Researcher: How does an antibody grip a site that mixes hydrophobic side chains, exposed loop backbone and positive charge? The target is the FKBP-type PPIase domain of trigger factor from Mycobacterium marinum, and the binder is an antibody Fv, numbered sequentially along each chain.

Target sequence: GDFISIDLSAAVDGEDVPNAAAEGLSHEVGSGRLIAGLDDAVVGLSVDESRVFTAKLAAGDHAGRDAEVTVTVKSVKERELP

Starting design: VH: QVQLQESGAGLVKPSETLSLTCGVAGGSPSDHYPSWIRQPPGKGLEWIGEIFVDFYGNYNPSLKSRVTISVDTSKSQFSLKLSSVTAADTAVYYCARFNFYGSDGEDRDYWGQGTLVTVSS VL: DIQMTQSPSILSASVGDRVTITCRASQSIGQHLAWYQQKPGKAPTLVIYDEIPDLSGVPSRFSGTESGTEFTLTISSLQPDDFATYYCQQVTRDMRTFGQGTKLEIK

Modeller: The structures and binding effects here are a model's predictions, not measurements. At the start, heavy-chain F52 and F55 in CDR-H2 lie against hydrophobic target residues, heavy-chain D54 pairs with target backbone, and heavy-chain E50 forms a salt bridge with target R33.

Researcher: What is the expected outcome of heavy-chain S103F?

Modeller: Probably unchanged binding. This CDR-H3 serine touches target K77 and hydrogen-bonds to it through its backbone. Phenylalanine loses the bond but also reaches target F3 and S26, perhaps an even trade. The start remains the working design.

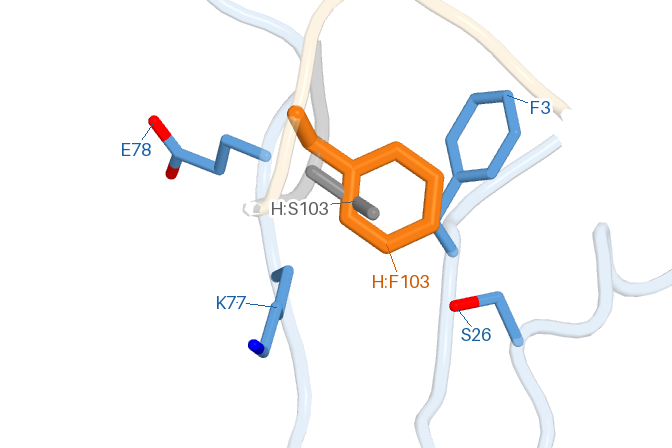
Heavy-chain S103F, with the old side chain gray, the new one orange, and target F3, S26, K77 and E78 blue. Each close-up shows one of several predicted models, with close polar atoms joined by dashes; the discussion ignores those that don't recur across predictions.

Researcher: Should heavy-chain E50W with light-chain Y49E bind worse than the working design?

Modeller: Yes, far worse by prediction. Heavy-chain E50 offers a counter-charge to target R33, while light-chain Y49, in the framework, only grazes target R79. The variant cannot be placed reliably. Losing the salt bridge is a plausible cause, but either mutation could contribute.

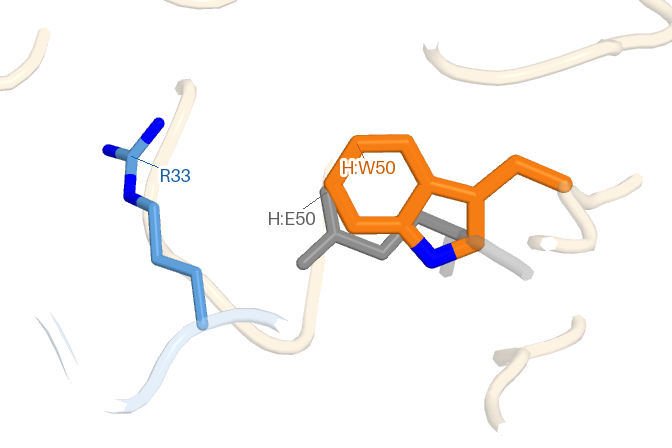
Heavy-chain E50W with target R33.

Researcher: Suppose someone swaps in heavy-chain E50R alone. Is that an upgrade?

Modeller: No, a large predicted downgrade, again without a dependable bound structure. A positive side chain replaces the acidic partner of target R33, so attraction may turn into repulsion. Both replacements tried here are also bulkier than glutamate.

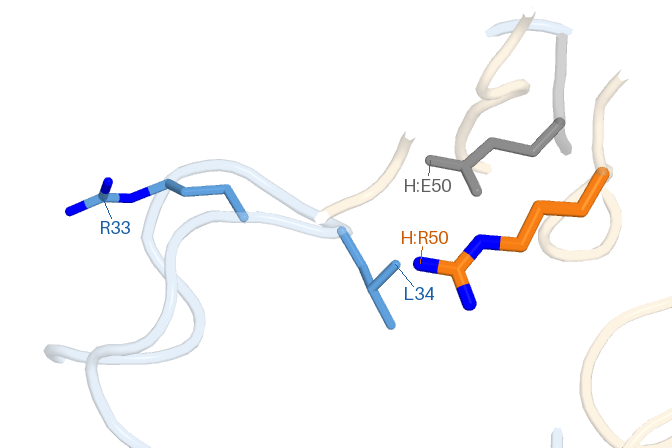
Heavy-chain E50R with target R33 and L34.

Researcher: Does heavy-chain D31G with V53A outperform the working design?

Modeller: No, predicted performance is on par. Heavy-chain position 31 goes from no lasting contact to brushing target L25. Heavy-chain A53 settles against target A20, which valine only skims. Nearby hydrogen bonds to target backbone appear while light-chain Q31 releases target S31, so gains and losses may cancel. Neither mutation is kept.

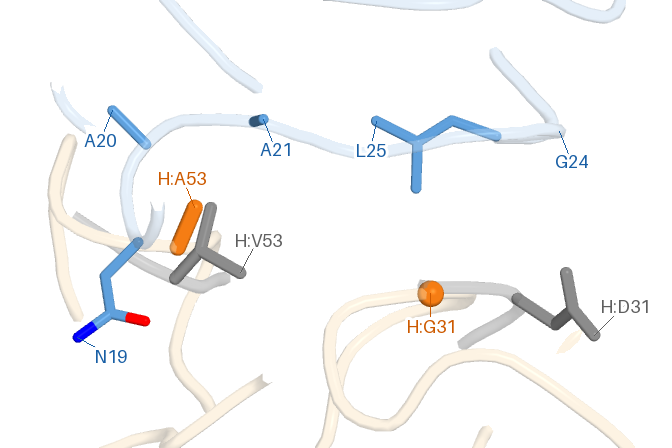
Heavy-chain V53A and D31G with target N19, A20, A21, G24 and L25.

Researcher: What should we expect from heavy-chain D54S and F100E with light-chain R93S?

Modeller: Probably little change in binding. Heavy-chain D54 bonds to the backbone of target N19, A58 and A59, and serine substitutes bonds to target N19, A20 and G60, suggesting that another small polar residue can serve. Heavy-chain E100 largely gives up packing against target F3. Light-chain S93 stays against target G32 but loses the bond to target R33. The working design stands.

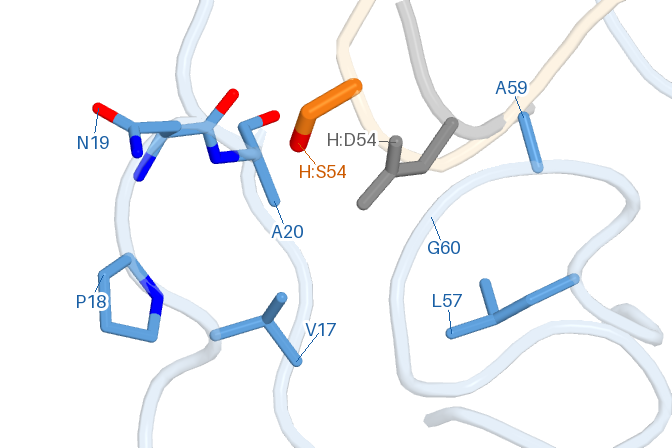
Heavy-chain D54S with target N19, A20, A59 and G60.

Researcher: Should heavy-chain F55K with S103E bind worse?

Modeller: Yes, it is predicted to. Heavy-chain F55 nestles among target L8, A10, A20, I35, L57 and V69, where burying a charge is likely costly. Heavy-chain S103's contact with target K77 may suffer too. With paired mutations and no trustworthy pose, the blame cannot be divided.

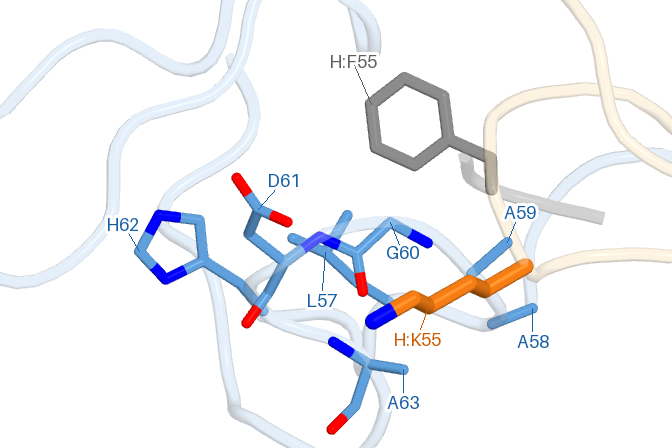
Heavy-chain F55K laid onto the earlier design's pose, with target L57, A58, A59 and G60.

Researcher: Would heavy-chain Y33L, G57A and Y101L together be an upgrade?

Modeller: Yes, a predicted upgrade, and this becomes the working design. Heavy-chain position 101 leaves target R79 for target F3 and S26, where leucine may suit the aromatic neighbor. Heavy-chain position 33 loses its packing against target L34, and heavy-chain position 57 still only grazes target A58. In the framework, heavy-chain V71 and T73 gain hydrogen bonds to target N19. No single mutation can take the credit.

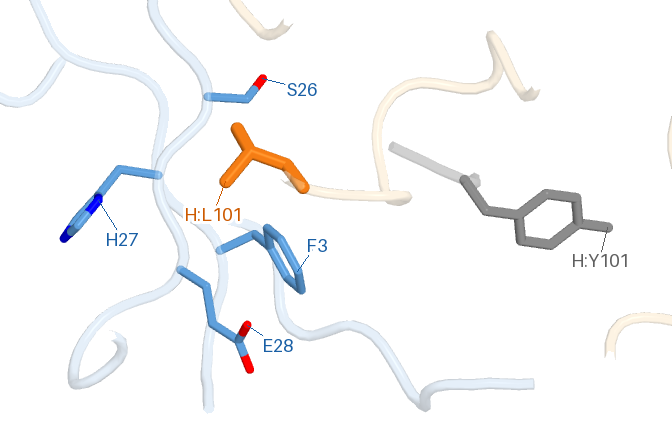
Heavy-chain Y101L, with the old binder laid onto the new pose, beside target F3, S26, H27 and E28.

Researcher: Is it fair to say that heavy-chain D54F outperforms this working design?

Modeller: No, it underperforms badly in the prediction. The aspartate sits between the target loops carrying N19 and A59, bonded to both through its backbone. A rigid ring may not fit there, though the variant's placement is too uncertain to show this.

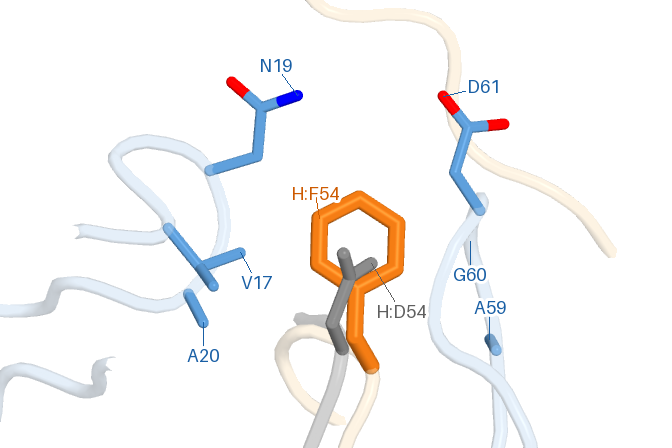
Heavy-chain D54F with target N19, A20, A59 and G60.

Researcher: What is the likely outcome of heavy-chain D54M with S103W?

Modeller: Probably diminished binding. Methionine keeps the backbone bonds to target A58 and A59 but loses the one to target N19, and heavy-chain F55 loses contact with target L8 and A10. The longer side chain may unseat its neighbor. Heavy-chain position 103, now free of the target in the working design, brushes target F3 as tryptophan and could also contribute.

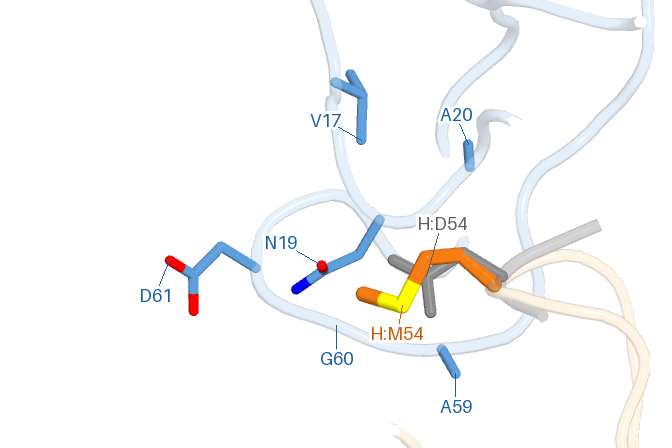
Heavy-chain D54M with target N19, A20, A59 and G60.

Researcher: Should heavy-chain S30D with F55E bind worse than the working design?

Modeller: Yes, it is expected to bind far worse, and no reliable pose emerges. Heavy-chain S30 only skims target E23, G24 and L25, whereas heavy-chain F55 fills the hydrophobic pocket. Charge in that pocket is again the likelier culprit, though it is not isolated.

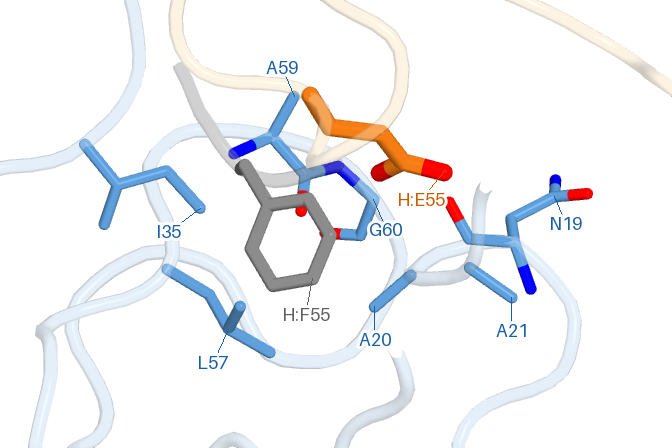
Heavy-chain F55E laid onto the earlier design's pose, with target A20, I35 and L57.

Researcher: Suppose heavy-chain G102V goes in. Is that an upgrade?

Modeller: No, a computed downgrade. Neither residue holds a contact with the target, yet heavy-chain V71 and T73 lose their bonds to target N19. Glycine may allow a CDR-H3 shape that branched valine resists.

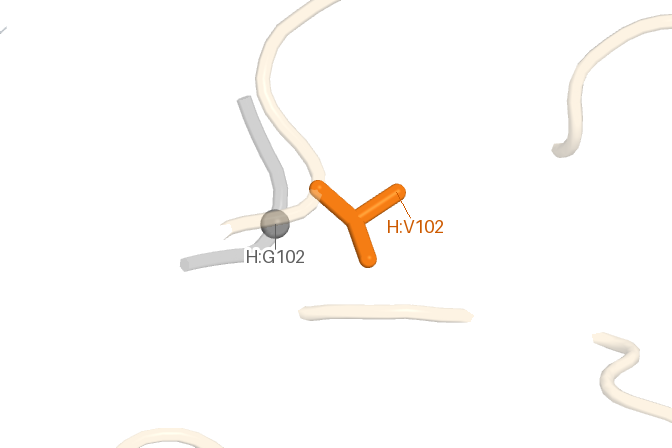
Heavy-chain G102V, with no target residue close enough to draw.

Researcher: Does heavy-chain P34W outperform the working design?

Modeller: Yes, it is predicted to, and it is carried forward. Neither side chain steadily touches the target. Next door, heavy-chain L33 gains packing against target L34, while heavy-chain F52 loses contact with target I35 and heavy-chain Y56 loses a bond to target R33. Tryptophan may support CDR-H1 from within, but the contacts alone do not explain the gain.

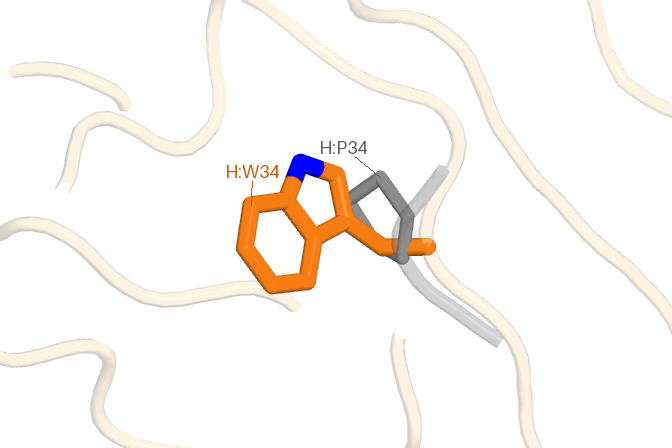
Heavy-chain P34W, with no target residue close enough to draw.

Researcher: What is expected of heavy-chain D54G with F100W?

Modeller: Probably greatly diminished binding. Glycine loses the backbone bonds to target N19, A58 and A59, and the framework bonds to target N19 go too. Tryptophan presses against target R33, which phenylalanine only brushes. Glycine may leave CDR-H2 too flexible, although the two effects cannot be separated.

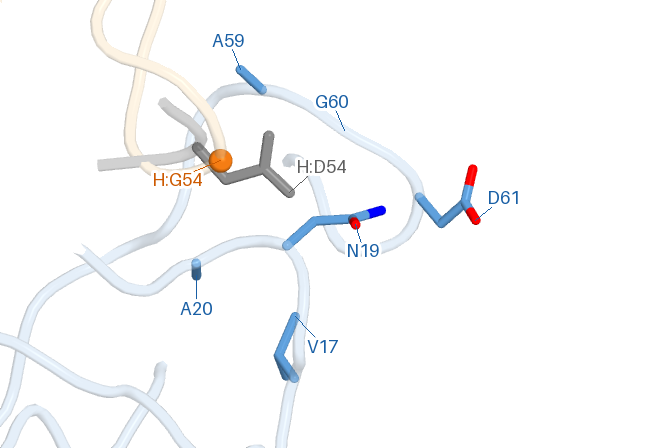
Heavy-chain D54G with target N19, A20, A59 and G60.

Researcher: Should heavy-chain D107V bind worse?

Modeller: Yes, modelled binding is worse. Neither residue at this CDR-H3 position keeps a contact with the target, so the interface offers no explanation.

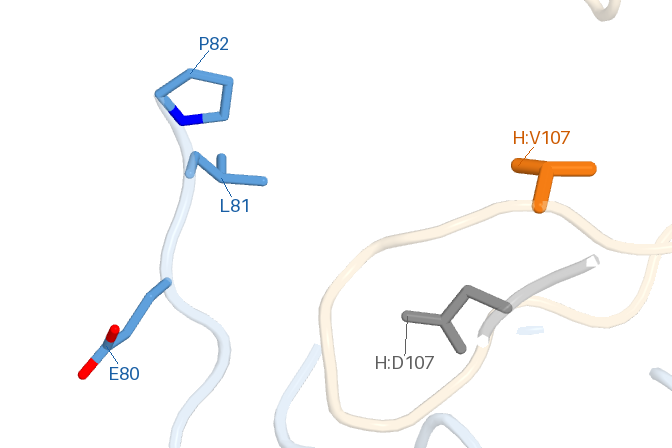
Heavy-chain D107V with target E80, L81 and P82.

Researcher: Would heavy-chain V53T with F100D be an upgrade?

Modeller: Yes, a predicted upgrade, and both are kept. Threonine, like valine, lightly touches target N19, A21 and A59, and now target A20 as well. Heavy-chain position 100 loses its glancing contact with target R33, and heavy-chain V71 gains packing against target N19. A hydroxyl may suit the nearby target backbone, but these small changes do not clearly explain the result.

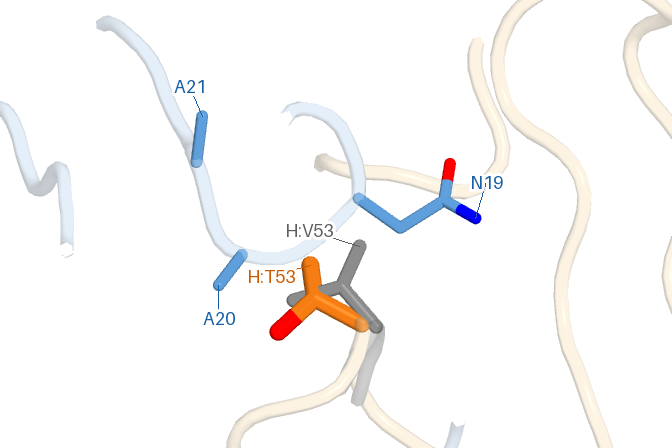
Heavy-chain V53T with target N19, A20 and A21.

Researcher: Which design ranks best overall?

Modeller: The one carrying heavy-chain Y33L, P34W, V53T, G57A, F100D and Y101L. It is predicted to bind far better than the start, with a confidently modelled interface.

Final design: VH: QVQLQESGAGLVKPSETLSLTCGVAGGSPSDHLWSWIRQPPGKGLEWIGEIFTDFYANYNPSLKSRVTISVDTSKSQFSLKLSSVTAADTAVYYCARFNDLGSDGEDRDYWGQGTLVTVSS VL: DIQMTQSPSILSASVGDRVTITCRASQSIGQHLAWYQQKPGKAPTLVIYDEIPDLSGVPSRFSGTESGTEFTLTISSLQPDDFATYYCQQVTRDMRTFGQGTKLEIK

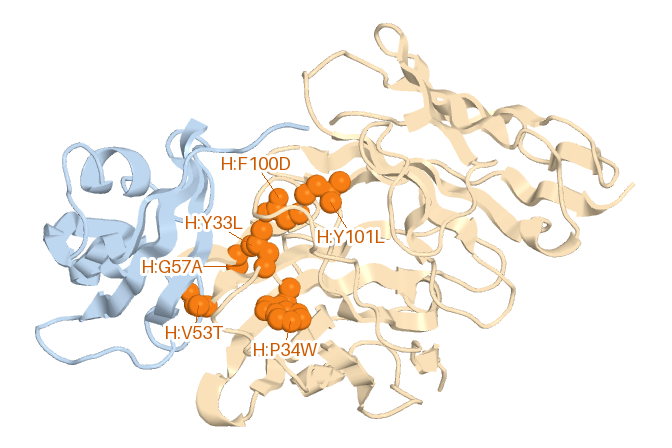
The whole final complex, with the target pale blue, the binder pale orange and side chains that differ from the start as orange spheres.

Researcher: What does this target want from a binder?

Modeller: The predictions favor an interface centered on CDR-H2. Aromatic heavy-chain F55 fills the hydrophobic pocket, while heavy-chain F52, Y56 and L33 cover target L34. Heavy-chain position 54 suits a small polar residue, aspartate or perhaps serine, that bonds to the target's loops, and heavy-chain V71 and T73 hold target N19.

They also favor heavy-chain E50, although its salt bridge is not among the final design's main contacts, and heavy-chain W34, G102 and D107, which presumably act through the antibody's shape. In the heavy chain, they argue against bulk or positive charge at 50, large side chains and probably glycine at 54, and most likely any charge at 55.